The surface this nanobody covers has two parts: a loop near the target's N-terminus and the helical face beside it. The target is a reactive intermediate/imine deaminase from unclassified Betaproteobacteria. All structures and binding effects described here are computed predictions, not experimental measurements.

Target sequence: MIPVDPHTGERLHGTLTSEAHVIFGNLKLLLEAAGSSLDRLVQVHALIYDSIEYDVLNRVYRQYVANGPPARTVWSAQIEAGFKVQLDVIAAA

Starting nanobody: QVKLQESGGGLVQPGGSLRLSCASSVPISSLYFMGWYRQAPGKQRELVAGIFKGGILDYADSVKGRFTISRDDAKNTVFLQMNSLTTEDTAVYYCNAFEFSRSYPEYYWGQGTQVTVSS

Backbone model:
């Protein structure tokens, strides 16, 4: 998942912080519509554009995933369209 | 619905300053985020600066030290002070807000205000 406005589809480039907040907000929306929640995450795959920003990712991540954290893997790679963060998740129903 | 009304754009010379304002139809304290994006011709929309709930400030690297975001809760208004402007800052600046107070995030956009930096 990349940071987009769910109403307009507008791609929202920013800092890793702002992109991560957009992605987590959209994940919350998607999971709740499917009868799940961020508390039901089982696995998180995170891509960040630069490993130096790992602590920035963790600061945002903790705001959304506080209790019973999922298995998480973080990679550093160039991301589609120059985004700074991408998340893919698996959640229990 | 949250309505956002922008003002303060215009034409300015390099090295000059502008102050953008964005008035919200709701208290800023009820919003999770309020801030500014910009879009130059042929480019994607990008964050400039924002204020998250709890007062956490976020600035794009390209504007750090030159731009300052602030809020006036009594006026439900967020300001962007833009100093030391360059031609690279020329864009339409959009006020943006989102909230989580209703089950899921809702995103709101202003109409955009043009900032042109030209000699």
């Amino acid at each position: 998942m990349i940071p987009v406005d769910p109403h307009t589809g507008e791609r929202l480039h920013g800092t890793l912080t702002s992109e991560a907040h957009v992605i987590f907000g959209n994940l919350k929306l998607l999971l709740e519509a499917a009868g799940s929640s961020l508390d039901r995450l089982v696995q998180v795959h995170a891509l960040i554009y630069d490993s130096i920003e790992y602590d920035v990712l963790n600061r945002v991540y903790r705001q959304y995933v506080a209790n019973g954290p999922p298995a998480r893997t973080v990679w550093s790679a160039q991301i589609e369209a120059g985004f700074k963060v991408q998340l893919d998740v698996i959640a229990a129903a | 619905q949250v309505k956002l009304q922008e003002s303060g754009g215009g034409l300015v010379q390099p090295g000059g300053s502008l102050r953008l304002s964005c008035a919200s139809s709701v208290p800023i304290s009820s919003l999770y985020f309020m801030g500014w994006y910009r879009q130059a011709p042929g480019k994607q929309r990008e964050l400039v600066a924002g204020i998250f709930k709890g007062g956490i400030l976020d600035y794009a690297d390209s504007v750090k030290g030159r731009f300052t975001i602030s809020r006036d809760d009594a006026k439900n208004t967020v300001f962007l002070q833009m100093n030391s402007l360059t031609t690279e800052d020329t864009a339409v600046y959009y006020c943006n807000a989102f909230e989580f107070s209703r089950s899921y995030p809702e995103y709101y956009w202003g109409q955009g205000t043009q900032v042109t930096v030209s000699s």

Numbering runs sequentially along each chain, without an antibody scheme. At the start, the binder's framework lies along the target loop around Leu12 and His13, while CDR3 reaches from target Asp5 and Pro6 to the helix at Gly25 and Leu29. Each design makes one replacement in the template, meaning the best binder so far, and is compared with it.

What does p.Tyr107Phe do in CDR3?

Prediction: The replacement is predicted to be neutral, and the template stays. Tyrosine rests against target Asp5 and Pro6 and hydrogen-bonds to Asn26. Phenylalanine loses that bond and contacts target Pro6 and Val22, which suggests that the ring matters more than its hydroxyl.

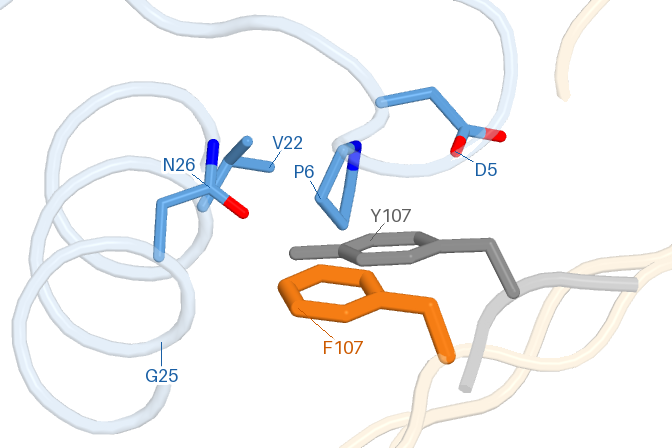
The p.Tyr107Phe site, with the old side chain in gray, the new one in orange, and target Asp5, Pro6, Val22, Gly25 and Asn26 in blue. Throughout, dashed lines are the polar contacts of just the one model drawn; some don't hold up in repeat predictions, and the text doesn't count them.

How does p.Tyr104Ile, also in CDR3, fare?

Prediction: The modelled interaction is about the same, so tyrosine is kept. Both side chains lie against target Leu29, a nonpolar contact that apparently needs no aromatic ring.

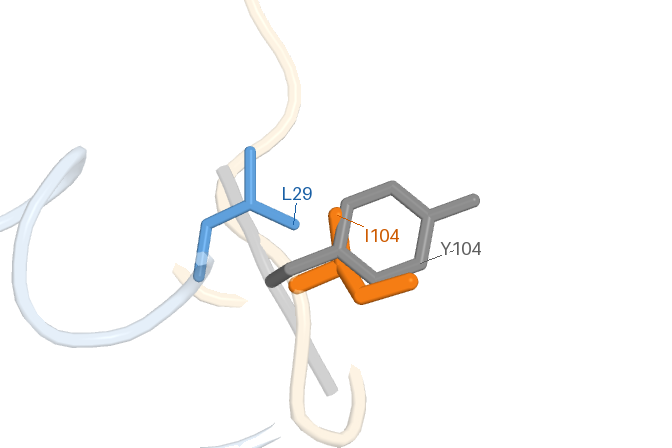
The p.Tyr104Ile site with target Leu29.

What follows from putting a negative charge into CDR3 with p.Tyr107Glu?

Prediction: The predicted effect is negative, and the template is unchanged. Tyrosine contacts target Asp5, Pro6 and Asn26, but the glutamate design cannot be placed reliably, so its contacts are unknown. Losing the ring and bringing a carboxylate near target Asp5 are plausible costs.

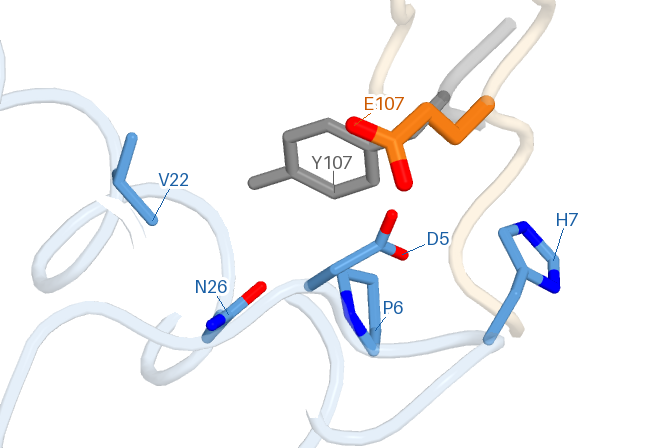
The p.Tyr107Glu site with target Asp5, Pro6, His7, Val22 and Asn26.

What is the effect of p.Tyr32Leu in CDR1?

Prediction: The modelled interaction gets much stronger, and this design becomes the template. Leucine keeps the packing against target His21 while giving up tyrosine's hydrogen bonds to His21 and Gln63. Binder Phe98 and Tyr107 now reach target Val22, and the backbone hydrogen bond to target Lys28 passes from binder Ser103 to Arg102. A smaller nonpolar side chain may let CDR3 settle better against the helix.

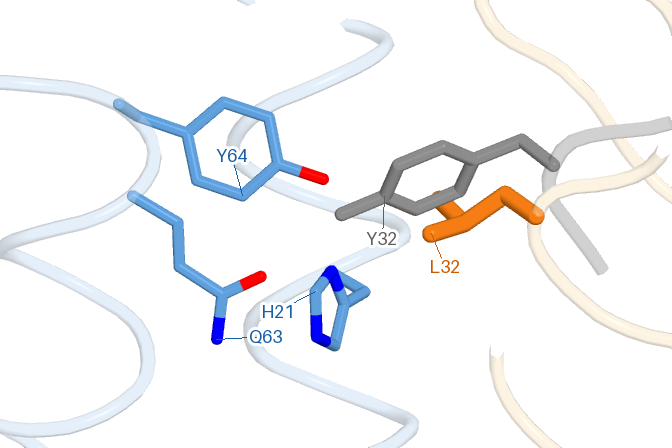
The p.Tyr32Leu site with target His21, Gln63 and Tyr64.

What happens with p.Phe98Leu in CDR3?

Prediction: It is predicted to be strongly deleterious, and phenylalanine stays. The ring meets target Val22, whereas leucine finds no lasting partner. Binder Arg102 also loses its backbone bond to target Lys28, although binder Phe100 gains contact with target Tyr64. Leucine may be too short to span the gap to the helix.

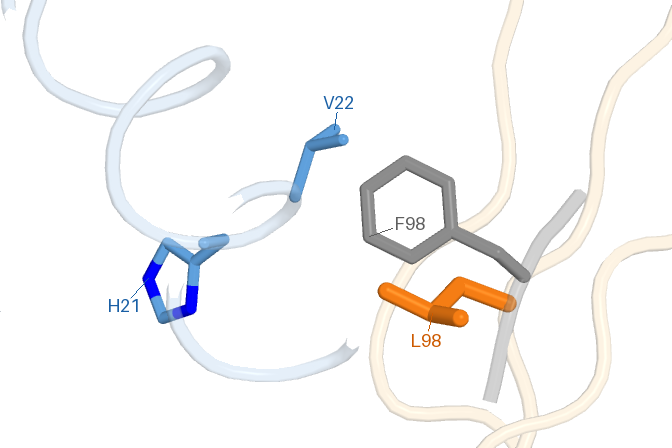
The p.Phe98Leu site with target His21 and Val22.

How does the binder respond to p.Arg102Gln in CDR3?

Prediction: The modelled interaction gets weaker, so arginine is retained. Both residues hydrogen-bond to target Lys28 through the backbone, and the contacts do not explain the difference.

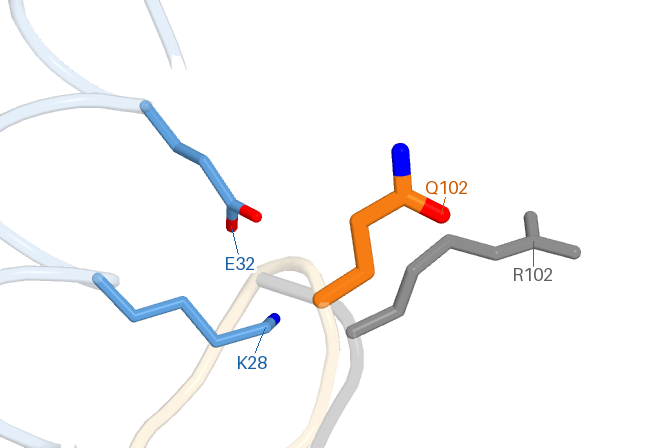
The p.Arg102Gln site with target Lys28 and Glu32.

What does p.Pro105Ala change in CDR3?

Prediction: Its predicted effect is negative, and it is not carried forward. Proline sits against target Gly25 and Leu29, while alanine only grazes these and His7. Binder Phe100 gains contact with target Tyr64, but this seems not to make up for proline's close fit or its restraint on the loop.

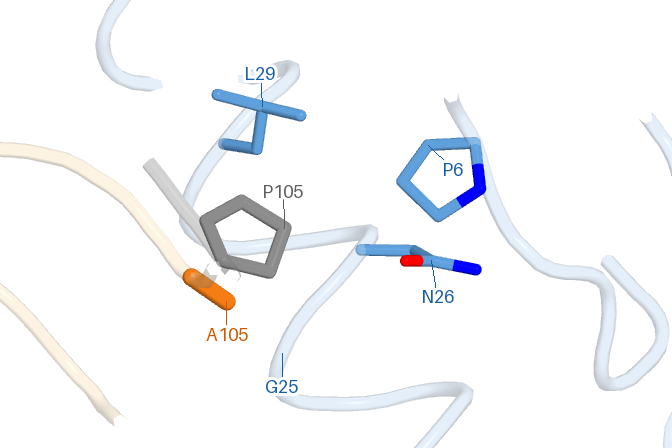
The p.Pro105Ala site with target Pro6, Gly25, Asn26 and Leu29.

How does p.Phe33Ile in CDR1 compare with the template?

Prediction: This replacement is predicted to be deleterious and is set aside. Phenylalanine has no persistent target contact, whereas isoleucine reaches target His21. Among other shifts, binder Phe98 moves from target Val22 to Gly25, and binder Tyr107 loses its packing against target Asp5. The original ring may help position its neighbours, so a new direct contact need not be a net gain.

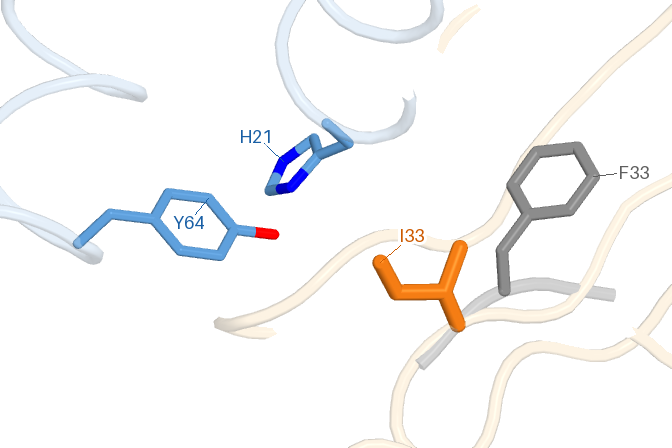
The p.Phe33Ile site with target His21 and Tyr64.

What comes of p.Arg102Tyr in CDR3?

Prediction: The predicted effect is negative, leaving the template as it is. Arginine's backbone bond to target Lys28 gives way to glancing contacts with Lys28 and Glu32. Since glutamine is also disfavoured, a positive charge near target Glu32 may be useful, though no salt bridge is seen.

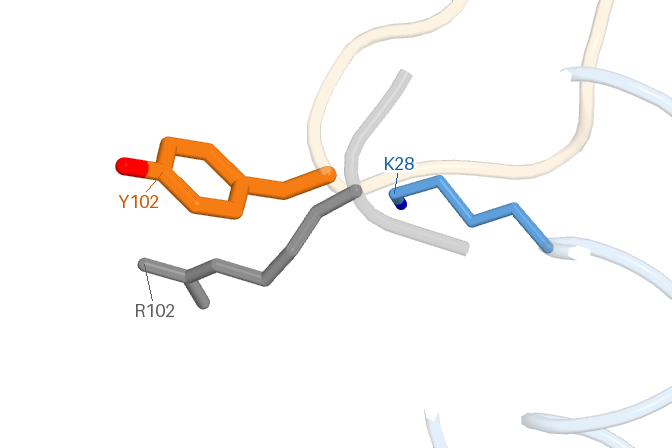
The p.Arg102Tyr site with target Lys28.

What happens when CDR3 carries p.Pro105Lys?

Prediction: The modelled interaction gets much weaker, and proline stays. Packing against target Gly25 and Leu29 is exchanged for a faint touch on His7, and binder Arg102 loses its backbone bond to target Lys28. As with alanine, the loop may miss proline's rigidity, and a long charged chain probably suits this nonpolar spot even less.

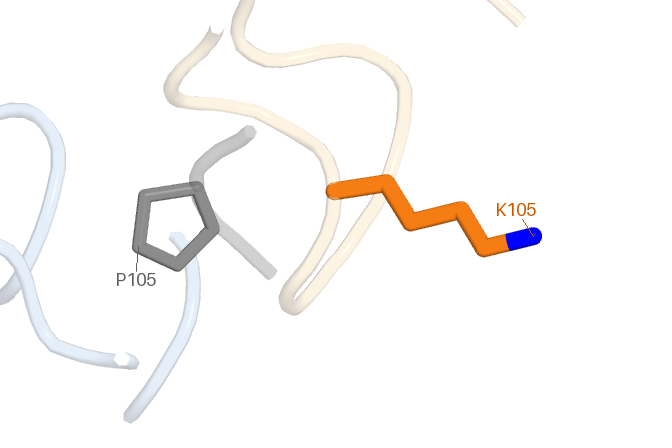
The p.Pro105Lys site, with the old binder laid onto the new pose.

What is the effect of p.Lys53Arg in CDR2?

Prediction: It is predicted to be beneficial, and Arg53 joins Leu32 in the template. Neither lysine nor arginine holds a steady contact with the target. Elsewhere, binder Arg102 loses its backbone bond to target Lys28, and binder Pro105 its contact with target Gly25. These changes do not account for the gain.

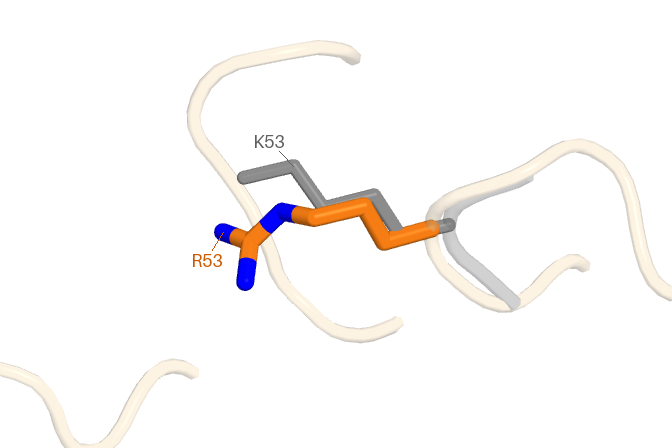
A close-up of the p.Lys53Arg site.

How does p.Tyr107Trp fare in CDR3?

Prediction: The predicted effect is positive, and the template takes on Trp107. In the preceding template, tyrosine contacts target Asp5, Pro6, Leu12, Val22 and Asn26. Tryptophan lets go of Asn26 and its hydrogen bond, keeps the others, adds His7 and hydrogen-bonds to Asp5. Binder Gln44 and Arg45 gain packing against target Arg11 and Leu12 respectively, while binder Phe98 shifts from target Val22 to His21. The broad indole probably fills the space between loop and helix more fully, with an NH suited to the aspartate.

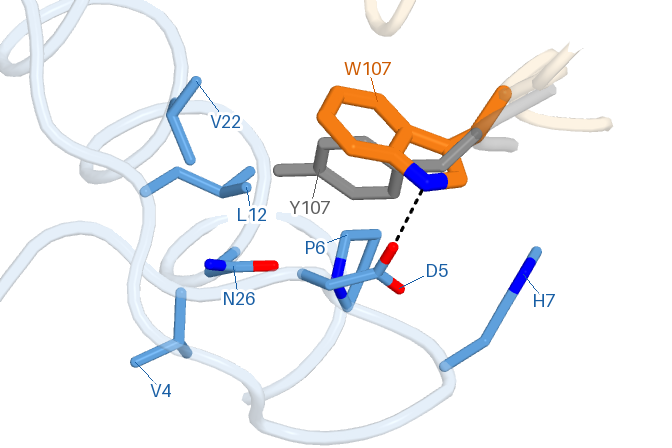
The p.Tyr107Trp site with target Asp5, Pro6, His7, Leu12, Val22 and Asn26.

What does adding a hydroxyl through p.Phe100Tyr do in CDR3?

Prediction: The replacement is predicted to be strongly deleterious and is dropped. Both rings cover target Gly25 and Leu29, but tyrosine lacks phenylalanine's backbone hydrogen bond to target Lys28. Accommodating the hydroxyl may displace the residue or bury a polar group without a partner.

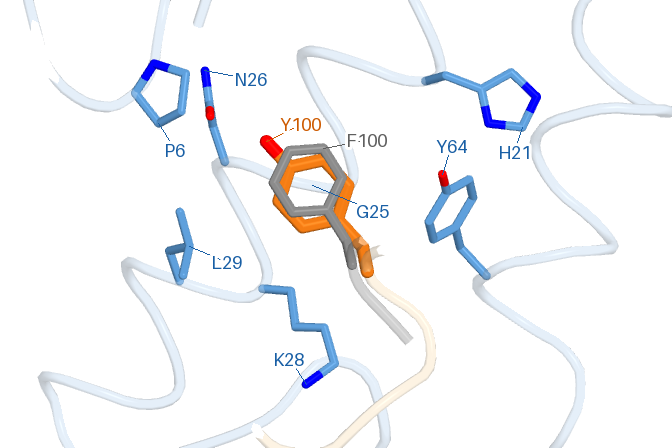
The p.Phe100Tyr site with target His21, Gly25, Asn26, Lys28, Leu29 and Tyr64.

What follows from p.Leu32Ser in CDR1?

Prediction: The modelled interaction gets much weaker, so leucine remains. Leucine only brushes target His21 and Tyr64, and serine makes no stable contact. Binder Phe98 loses target His21, binder Trp107 loses its hydrogen bond to target Asp5, and binder Arg102 loses the backbone bond to target Lys28 that is present again in this template. Taken with the tyrosine result, this suggests that moderate nonpolar bulk here supports the surrounding interface.

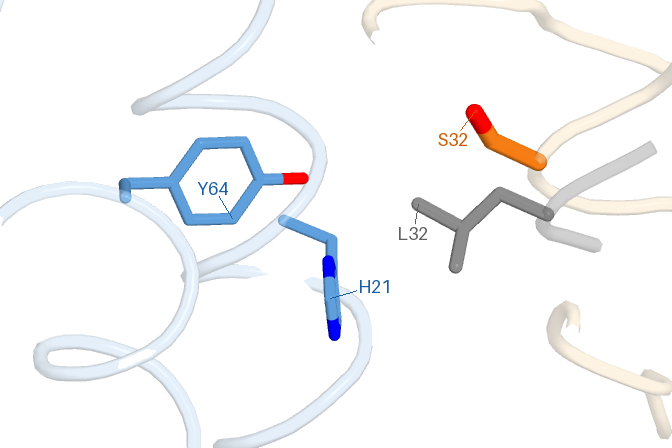
The p.Leu32Ser site with target His21 and Tyr64.

How does the binder respond to p.Trp107Val in CDR3?

Prediction: The predicted effect is negative, and tryptophan is kept. Valine still touches target Asp5 and Leu12, but loses Pro6, His7, Val22 and the hydrogen bond to Asp5. Among other rearrangements, binder Arg45 loses its backbone pairing with target His13. Nonpolar character without a broad ring appears insufficient.

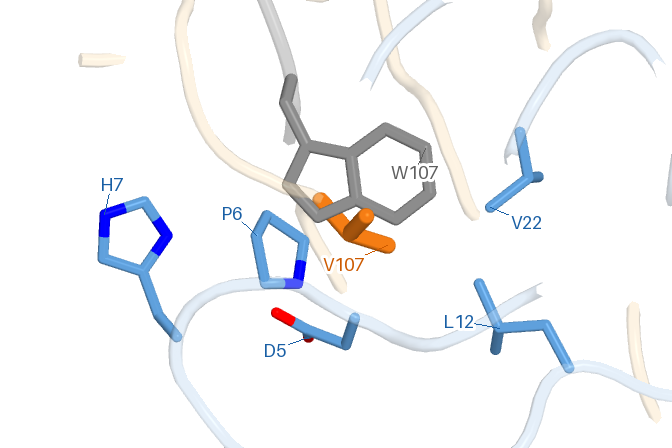
The p.Trp107Val site with target Asp5, Pro6, His7, Leu12 and Val22.

What does p.Ser101Glu do in CDR3?

Prediction: It is predicted to be neutral, and the template keeps serine. Either residue only skims target Lys28. Glutamate could in principle pair with that lysine, but no salt bridge appears.

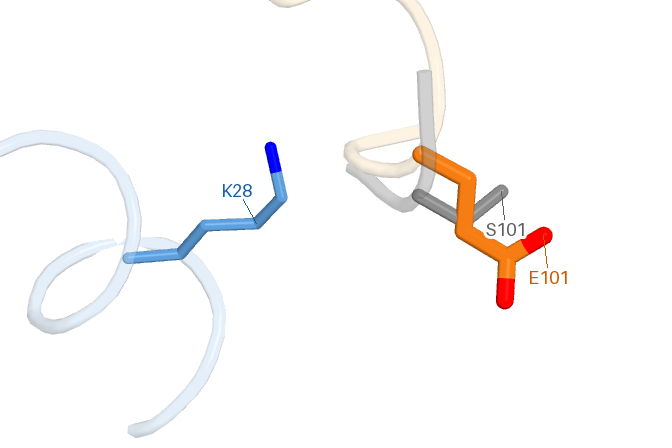
The p.Ser101Glu site with target Lys28.

What comes of placing a positive charge in CDR3 with p.Trp107Lys?

Prediction: The predicted effect is strongly negative, and the template stands. Tryptophan nestles among target Asp5, Pro6, His7, Leu12 and Val22, while the lysine design has no dependable binding arrangement. Any attraction to target Asp5 presumably cannot replace the ring's packing.

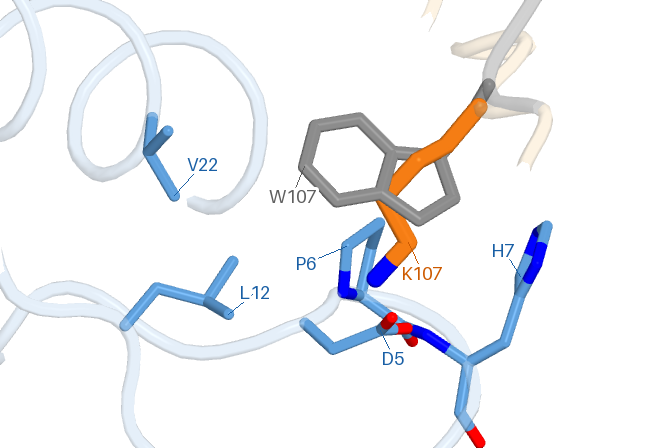
The p.Trp107Lys variant laid onto the earlier design's pose, with target Asp5, Pro6, His7, Leu12 and Val22.

How does p.Phe100Leu in CDR3 compare with the template?

Prediction: The modelled interaction gets far weaker, so phenylalanine is retained. Leucine lies against target Lys28 and Tyr64 instead of Gly25 and Leu29, and the backbone bond to Lys28 is gone. Binder Trp107 also loses its hold on target Asp5, and binder Phe98 on target His21. With tyrosine disfavoured too, the helix surface at target Gly25 seems to suit a flat, wholly nonpolar ring.

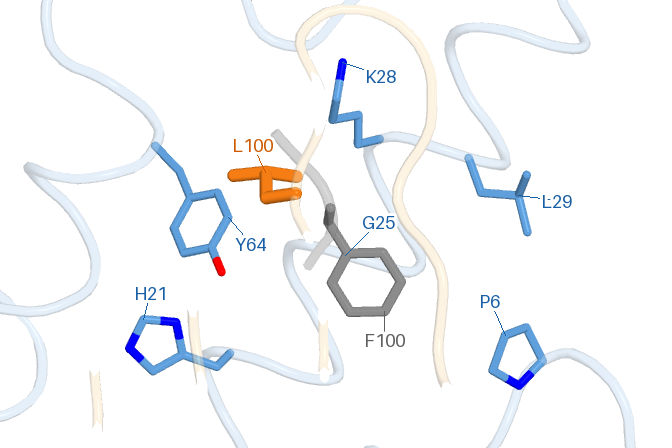
The p.Phe100Leu site with target His21, Gly25, Lys28, Leu29 and Tyr64.

What does p.Phe98Leu in CDR3 do now that the template carries Arg53 and Trp107?

Prediction: It is again predicted to be strongly deleterious and is not adopted. Phenylalanine now rests against target His21, and the leucine design cannot be positioned with confidence. A penalty in both backgrounds suggests that the ring matters whichever helix residue it meets.

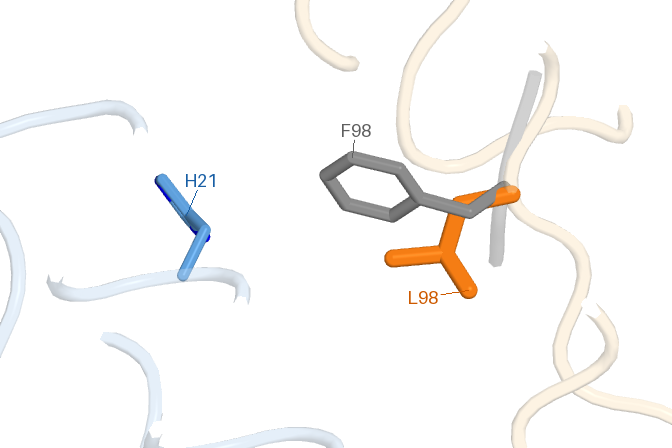
The p.Phe98Leu site with target His21.

The best design overall combines p.Tyr32Leu, p.Lys53Arg and p.Tyr107Trp. Its modelled interaction is much stronger than that of the starting nanobody, and its interface is predicted with confidence.

Final nanobody: QVKLQESGGGLVQPGGSLRLSCASSVPISSLLFMGWYRQAPGKQRELVAGIFRGGILDYADSVKGRFTISRDDAKNTVFLQMNSLTTEDTAVYYCNAFEFSRSYPEWYWGQGTQVTVSS

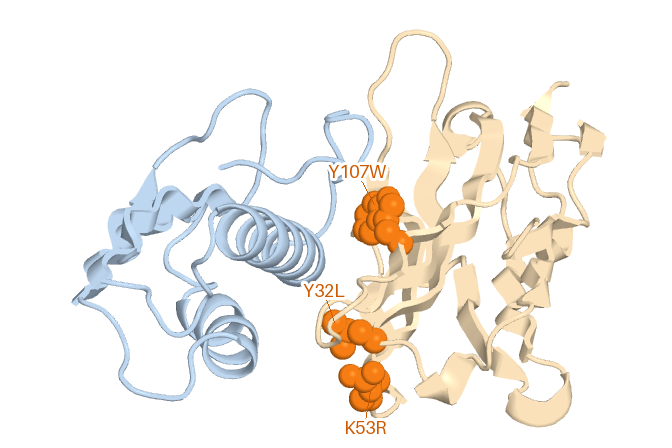
The whole final complex, with the target in pale blue, the binder in pale orange and the side chains that differ from the start as orange spheres.

The predictions favour a binder that holds the target's loop and helix together. Along the loop, binder Arg45 and Leu47 pair backbone to backbone with target His13, and binder Gln44, Asp58 and Trp109 hydrogen-bond to target His13, Thr15 and Asp5 respectively. Binder Tyr37 and Trp109 cover target Leu12, and binder Phe52 meets the helix at Thr17 and His21. None of these binder positions is varied, so their preferences remain untested.

Among the binder positions that are varied, the predictions favour an aromatic ring at 107, preferably tryptophan, and phenylalanine at both 98 and 100 against the helix. They also favour proline at 105 beside target Leu29, a medium-sized nonpolar leucine at 32 and, for less clear reasons, Phe33, Arg53 and Arg102. Positions 101 and 104 each tolerate the one alternative tried. The choices predicted to weaken binding, and so to avoid, are a charged or small side chain at 107, leucine at 98 or 100, an added hydroxyl at 100, serine or tyrosine at 32, and alanine or lysine in place of Pro105.